The target is a LysM peptidoglycan-binding domain from Bacillota.

Target sequence: MTCPKGTISYQIKPGDTFYSLARKFNTTAEAIASVNTGVNPNNLKPGDLICIPIRRSVVSCPPANRYVIKAGDTFSKLAGKYHLSTASLISLNPGVDPTNLRIGQMICLPVKRRRRSH

Starting nanobody, numbered sequentially along the chain: QVQLVESGGGSVQAGGSLRLSCAASGNTSSIKIMGWFRQGPGKEREGVASISRRYNIIYYTDSVKGRFTISQDNAKNTIYLQMNSLKPEDTAMYFCAGLDPYTNEPLNPEYYDYWGRGTQVTVSS

Structure prediction before any mutation:
């Protein structure tokens, strides 16, 4: 499934609700429902894909810290490459689903090697 | 401006069932989410179930999942709580509540603007 512009694709996991996803992605359960009108919000099936609206969530990312997702990128690989924890990347990018990165998607890297001093 | 009136409370033996109703009147177009809350003896008020009016998004507290069912009839501005397999720990004053702004914590009573007077539910062992 290809999600429209202004949304990202997300695969439902056991225990997910529109409320828990709204908190995870800094949006509202109503906003999620409005872009997934064919989905029953009260019977989410693990493995199914839904679209999550992206509110402005990458707020103060300096241009030098911006990174455009390329084919094969994962948060785990990027964290390793830049000597960061995966948790740090997730917390800086609340509107980004780390399990469903899209090529061309912009994310914020919290620190470059030069800024960390060594 | 908004009035919420609960009905359907009463006394029942453990394992029994009750159905609560909450009718909203007044300026009801401002209410986006409605919910059921309860307060047992010596306890804080806790959320039981919520339902959003436009998209029918339902959420339950864990202790009632599979036993309680919230539903709505928007033409009548009414929500219902079907309570099955009742336990003594379900004994409480049950309140209907309504919320204008949206929240991602629909079982948190601090976000609710409108409250009914409550209806008592007593479950005997």
């Amino acid at each position: 499934m290809t999600c429209p512009k202004g949304t990202i694709s997300y695969q439902i996991k056991p225990g997910d609700t529109f409320y828990s996803l709204a908190r995870k992605f800094n949006t509202t359960a109503e906003a999620i429902a409005s872009v997934n009108t064919g989905v029953n919000p009260n019977n989410l099936k693990p493995g199914d894909l839904i679209c999550i609206p992206i509110r402005r969530s990458v707020v103060s990312c300096p241009p030098a810290n911006r990174y455009v997702i390329k084919a094969g990128d994962t948060f785990s690989k990027l964290a390793g490459k830049y000597h960061l924890s995966t948790a740090s990347l997730i917390s800086l990018n609340p509107g980004v689903d780390p399990t469903n990165l899209r090529i061309g998607q912009m994310i914020c890297l919290p620190v470059k090697r030069r800024r960390r001093s060594h | 401006q908004v009035q919420l009136v609960e009905s359907g409370g009463g006394s029942v033996q453990a394992g029994g069932s009750l159905r609560l109703s909450c009718a909203a009147s007044g300026n009801t177009s401002s209410i986006k989410i409605m919910g059921w809350f309860r307060q047992g003896p010596g306890k804080e008020r806790e959320g039981v179930a919520s339902i959003s009016r436009r998209y029918n998004i339902i959420y339950y507290t864990d202790s009632v999942k599979g036993r309680f069912t919230i539903s709505q009839d928007n033409a009548k501005n009414t929500i219902y709580l079907q309570m099955n397999s009742l336990k003594p720990e379900d004994t409480a004053m049950y309140f209907c509540a309504g919320l204008d702004p949206y929240t991602n914590e629909p079982l948190n009573p601090e976000y609710y603007d409108y409250w009914g007077r409550g209806t008592q539910v007593t479950v005997s062992s």

All structures and outcomes here come from computation, so the verdicts reflect predicted interfaces and not measured affinities.

Round 1 combines Ile58Ser in the nanobody's CDR2 with Pro106Leu in CDR3, for a large predicted loss. In the parent sequence, Ile58 rests against target Asn42 and hydrogen-bonds to it through the backbone, while Pro106 lies against target Tyr19. The variant has no reliable placement, and either mutation could be responsible.

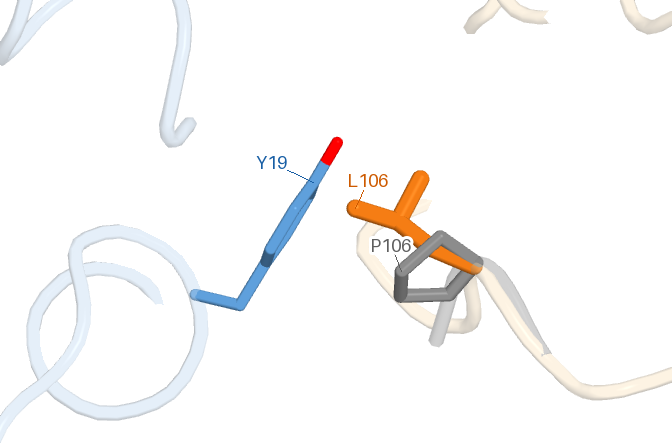
Pro106Leu beside target Tyr19, with the old side chain gray, the new one orange and target residues blue. These views use one predicted model apiece and draw its polar contacts as dashes; the text counts only contacts that most of the models share.

Round 2 pairs Tyr55Ile in CDR2 with Tyr102Asn in CDR3 and comes out behind in the prediction. Tyr55 covers the target's helical Glu30, Ala33 and Ser34, whereas Tyr102 only grazes Glu30. The variant's binding mode is uncertain, but losing the broad ring at 55 is a plausible cost.

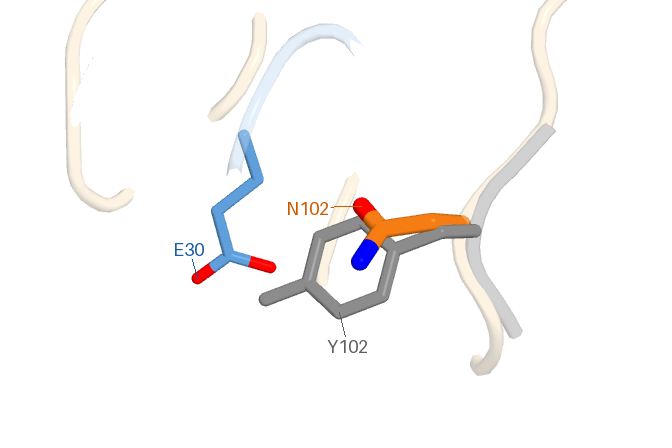
Tyr102Asn near target Glu30.

Round 3 introduces Arg54His, Ile57Tyr, Tyr102His and Pro106Trp, and the prediction puts it far behind. Ile57 in CDR2 normally nestles among target Phe18, Tyr19, Ala29 and Pro41, while Arg54 merely brushes Glu30. Bulky rings at 57 and 106 may crowd the interface, although no dependable structure emerges to show this.

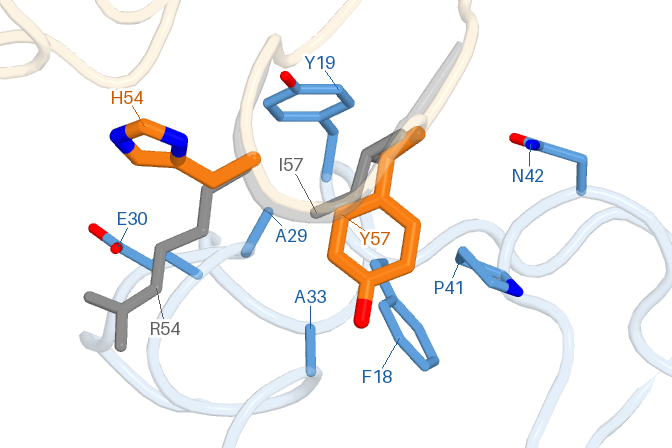
Ile57Tyr and Arg54His with target Phe18, Tyr19, Ala29, Glu30 and Pro41.

Round 4 makes the CDR2 mutation Tyr59Ala, a predicted gain. Tyrosine touches target Thr17 and Tyr19; alanine keeps only Tyr19, and the nanobody shifts. A small side chain may let the surrounding loops settle more comfortably. Ala59 joins the parent sequence.

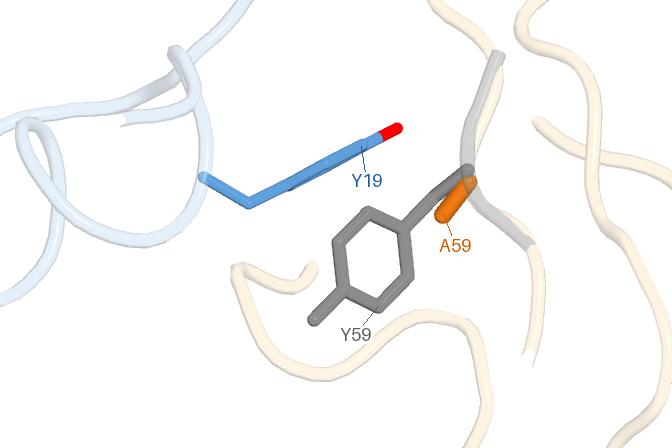
Tyr59Ala beside target Tyr19.

In round 5, Ala59Val and Asn104Thr together give a predicted loss. Valine still touches target Tyr19 as the pose shifts. In CDR3, Thr104 retains the packing against target Ala22 and Arg23 and the backbone hydrogen bond to Arg23, but lacks asparagine's bonds to the backbone of target Thr27 and Ala29. Threonine is probably too short to reach them, though valine may also contribute.

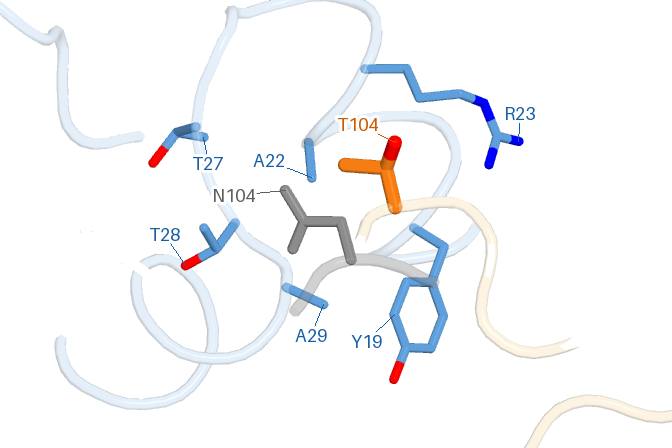
Asn104Thr with target Ala22, Arg23, Thr27 and Ala29.

Round 6, with Ile58Pro and Pro106Thr, falls far behind in the prediction. The parent residues contact target Asn42 and Tyr19, respectively, and their replacements yield no trustworthy complex. Proline at 58 removes a backbone NH, while threonine at 106 removes a rigid ring; either could unsettle its loop.

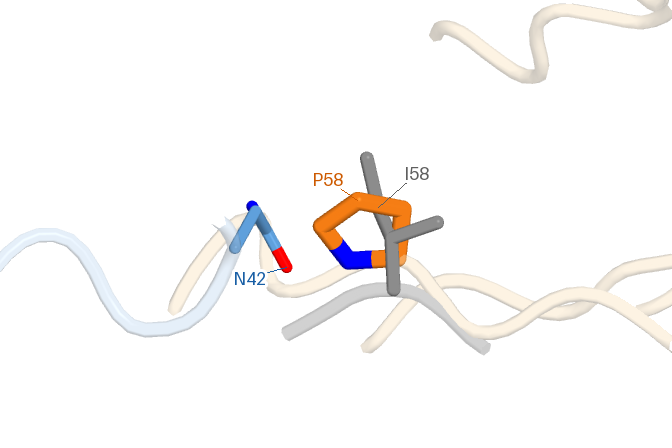
Ile58Pro beside target Asn42.

Round 7 brings Ser30Tyr in CDR1 and Pro101Glu, Asn104Ser and Glu105Leu in CDR3. The predicted loss is large. Ser30 and Pro101 have no consistent target contact, and Glu105 only skims target Arg23. Shortening the well-connected Asn104 is therefore the likeliest cause, though the variant cannot be placed with confidence.

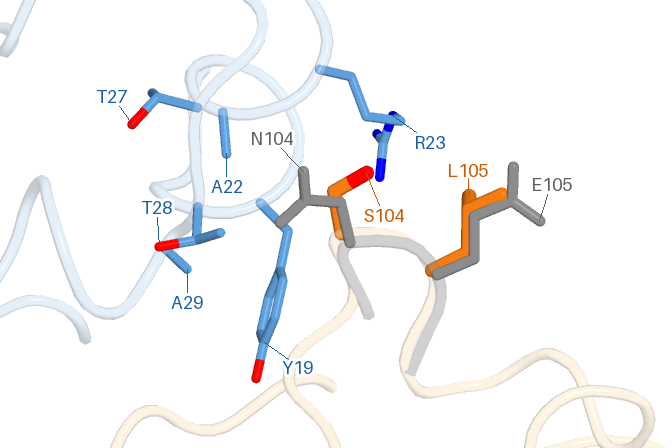
Asn104Ser and Glu105Leu with target Ala22, Arg23, Thr27 and Ala29.

Ile57Leu, the sole mutation of round 8, comes out behind in the prediction. Leucine keeps target Tyr19, Ala29 and Pro41 but loses Phe18, and the pose moves. The two side chains are equally large and similarly hydrophobic, so this site seems to select for isoleucine's shape, branched close to the backbone.

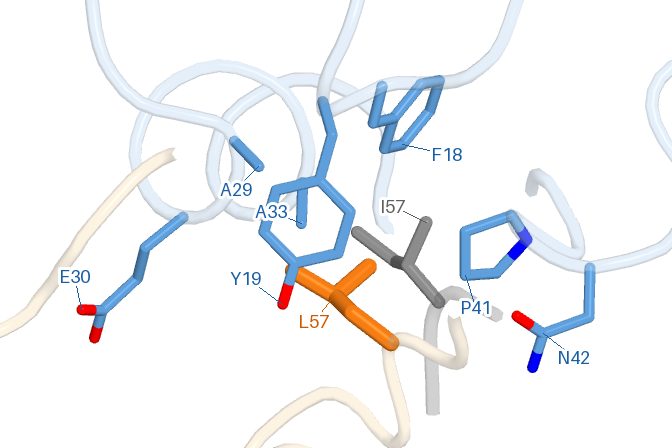
Ile57Leu among target Phe18, Tyr19, Ala29 and Pro41.

Round 9 combines Pro101Ser and Tyr102Asn and comes out ahead in the prediction. Position 101 stays clear of the target. Tyr102 by now packs against target Glu30, and asparagine adds a hydrogen bond, its amide being a good donor for a carboxylate. The pose shifts, and Asn104 gives up its bond to target Ala29. The new bond may explain the gain, but Ser101 could help by relaxing the loop. Both mutations are kept. In hindsight, Tyr55Ile looks the likelier problem in round 2.

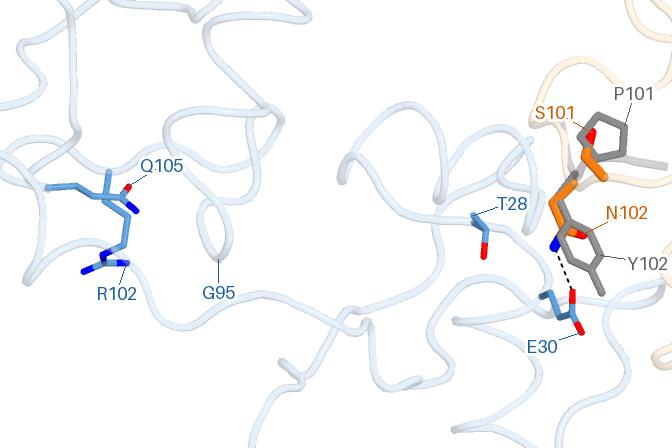
Tyr102Asn and Pro101Ser with target Thr28 and Glu30.

Round 10 makes Asn56Ala and Ile58Thr in CDR2 and Leu99Val and Tyr111Asp in CDR3, and the result is a predicted gain. In the adjusted pose, positions 56 and 58 keep their backbone hydrogen bonds to target Asn42. Thr58 preserves the packing there and adds another hydrogen bond, as suits a hydroxyl beside an amide. Positions 99 and 111 make no lasting target contact before or after. Thr58 offers the most visible explanation, but is not tested alone. All four mutations enter the parent sequence.

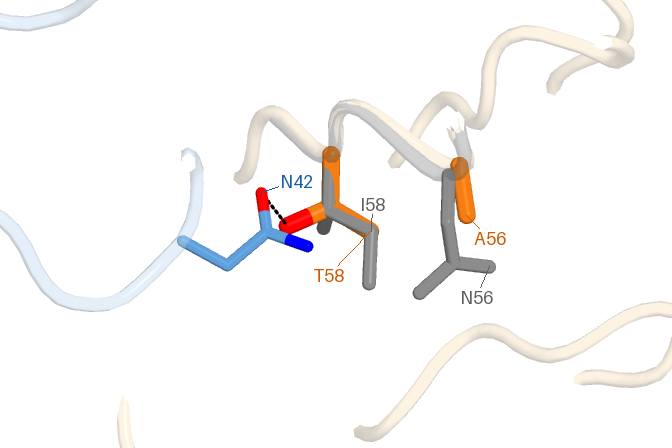
Ile58Thr and Asn56Ala beside target Asn42.

Round 11 tests Thr58Pro by itself, at a large predicted loss. Proline leans on target Pro41 and Asn42 but, lacking both a hydroxyl and a backbone NH, forms neither of threonine's hydrogen bonds. Ala56 also loses its bond to Asn42, and Asn102 and Asn104 part from target Thr28 and Ala22. A new contact between Ile57 and target Ala33 evidently does not compensate.

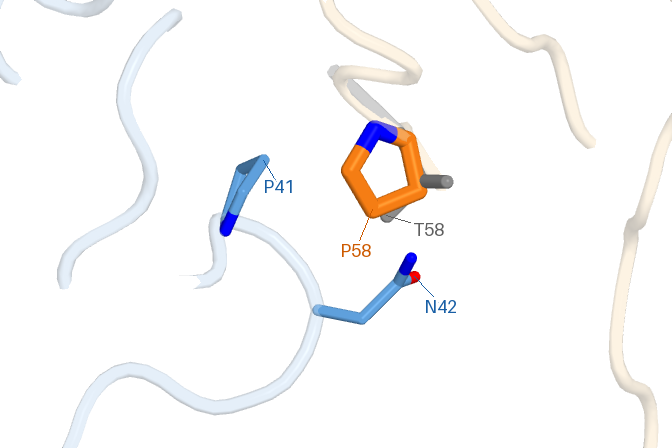
Thr58Pro with target Pro41 and Asn42.

With Asn104Ser and Pro106Leu, round 12 ends far behind in the prediction. The parent's Asn104 grips target Ala22, Arg23 and Thr27, and Pro106 meets Tyr19. No credible pose results for the variant. A shorter side chain at 104 and a more flexible backbone at 106 could each weaken the hold of CDR3.

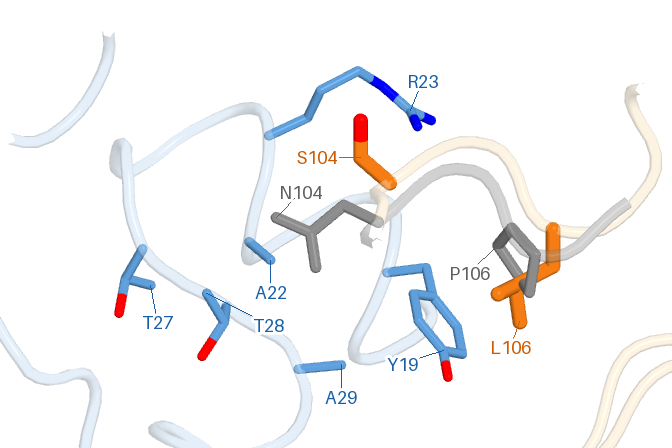
Asn104Ser and Pro106Leu with target Tyr19, Ala22, Arg23 and Thr27.

Round 13 introduces Tyr55Arg, Asn102Gly, Thr103Asp and Glu105Asp, giving a large predicted loss. Arg55 retains tyrosine's contacts and adds a salt bridge to target Glu30, while Asp103 picks up target Thr28. However, Gly102 cannot make asparagine's hydrogen bond to Glu30, and the shorter Asp105 loses the salt bridge that Glu105 now forms with target Arg23. Ile57 trades target Phe18 for Glu30, and Asn104 loses both its hydrogen bonds. These scattered losses apparently outweigh the new charge pair.

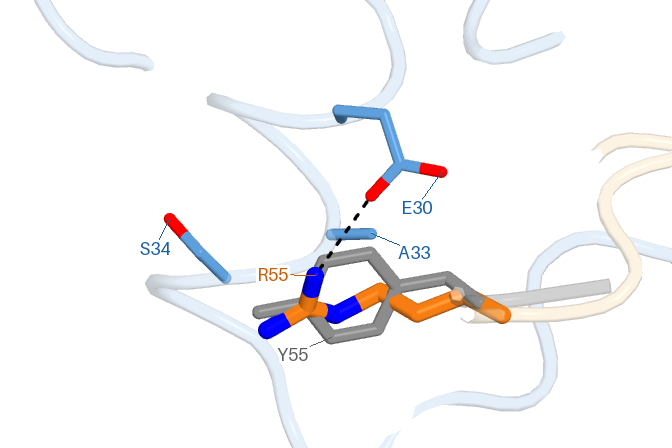
Tyr55Arg with target Glu30, Ala33 and Ser34.

In round 14, Tyr55Leu, Asn102Asp, Thr103Gly and Asn104Asp leave the design far behind in the prediction. Leu55 reaches only Glu30 on the target helix, and Asp102 replaces a hydrogen bond to that glutamate with a likely repulsion. Asp104 gains a salt bridge to the target's Arg102 but loses the bond to target Thr27, perhaps because a carboxylate cannot donate one. Position 103 still only grazes target Tyr19. Elsewhere, Arg54 meets target Glu30 and Ile57 loses target Phe18. No single mutation can be assigned the blame.

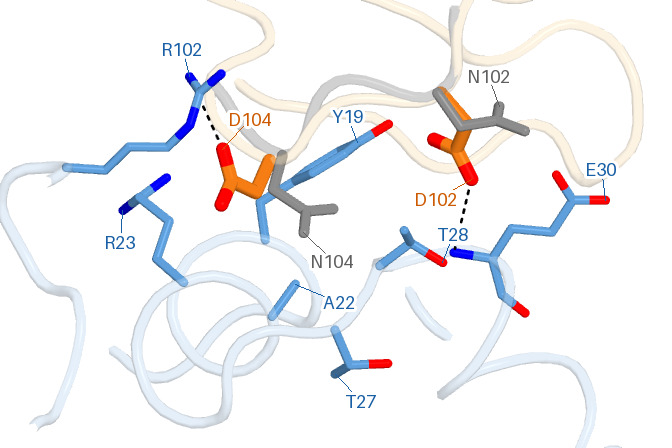
Asn104Asp and Asn102Asp with target Arg23, Thr27, Glu30 and Arg102.

Round 15 pairs Glu105Ser with Pro106Leu, and a large predicted loss follows. Serine gives up the salt bridge to target Arg23. Leucine still contacts target Tyr19, but Asn104 no longer packs against target Ala22 and Arg23, nor Asn102 against Thr28. The lost charge and the lost proline ring may both loosen CDR3.

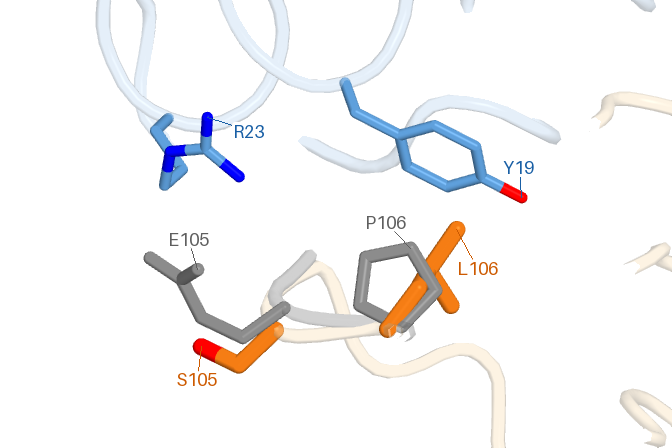
Pro106Leu and Glu105Ser with target Tyr19 and Arg23.

The best design is that of round 10, carrying Asn56Ala, Ile58Thr, Tyr59Ala, Leu99Val, Pro101Ser, Tyr102Asn and Tyr111Asp. It comes out far ahead of the starting nanobody in the prediction, with a confidently modelled interface.

Final sequence: QVQLVESGGGSVQAGGSLRLSCAASGNTSSIKIMGWFRQGPGKEREGVASISRRYAITAYTDSVKGRFTISQDNAKNTIYLQMNSLKPEDTAMYFCAGVDSNTNEPLNPEDYDYWGRGTQVTVSS

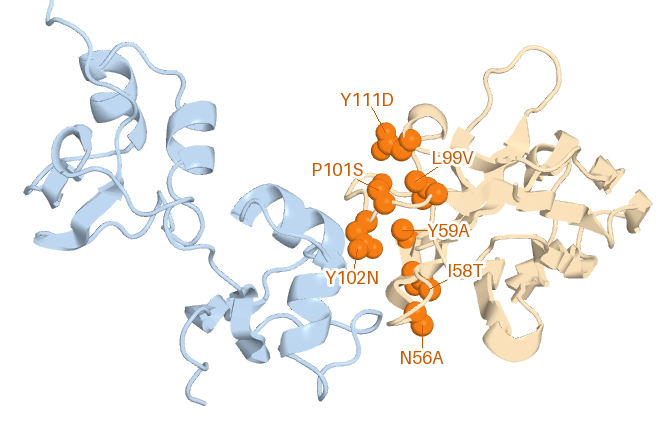
The final complex, with the target pale blue, the nanobody pale orange and side chains that differ from the start as orange spheres.

Against this target, the predictions favor a closely fitted CDR2: a broad Tyr55 over the helix bearing Glu30, Ile57 reaching target Phe18, and a small Ala59 beside target Tyr19. Positions 56 and 58 should offer backbone hydrogen bonds to target Asn42, with threonine supplying another at 58. In CDR3, they favor neutral amides at 102 and 104 for target Glu30 and the Thr27 backbone, a glutamate at 105 long enough to reach target Arg23, and Pro106 against target Tyr19.

The clearest things to avoid, each tested alone, are leucine at 57, proline at 58 and tyrosine at 59. Combined mutations also argue, less directly, against an acid facing target Glu30 and against replacing Tyr55, Asn104, Glu105 or Pro106, even when a new salt bridge appears in exchange.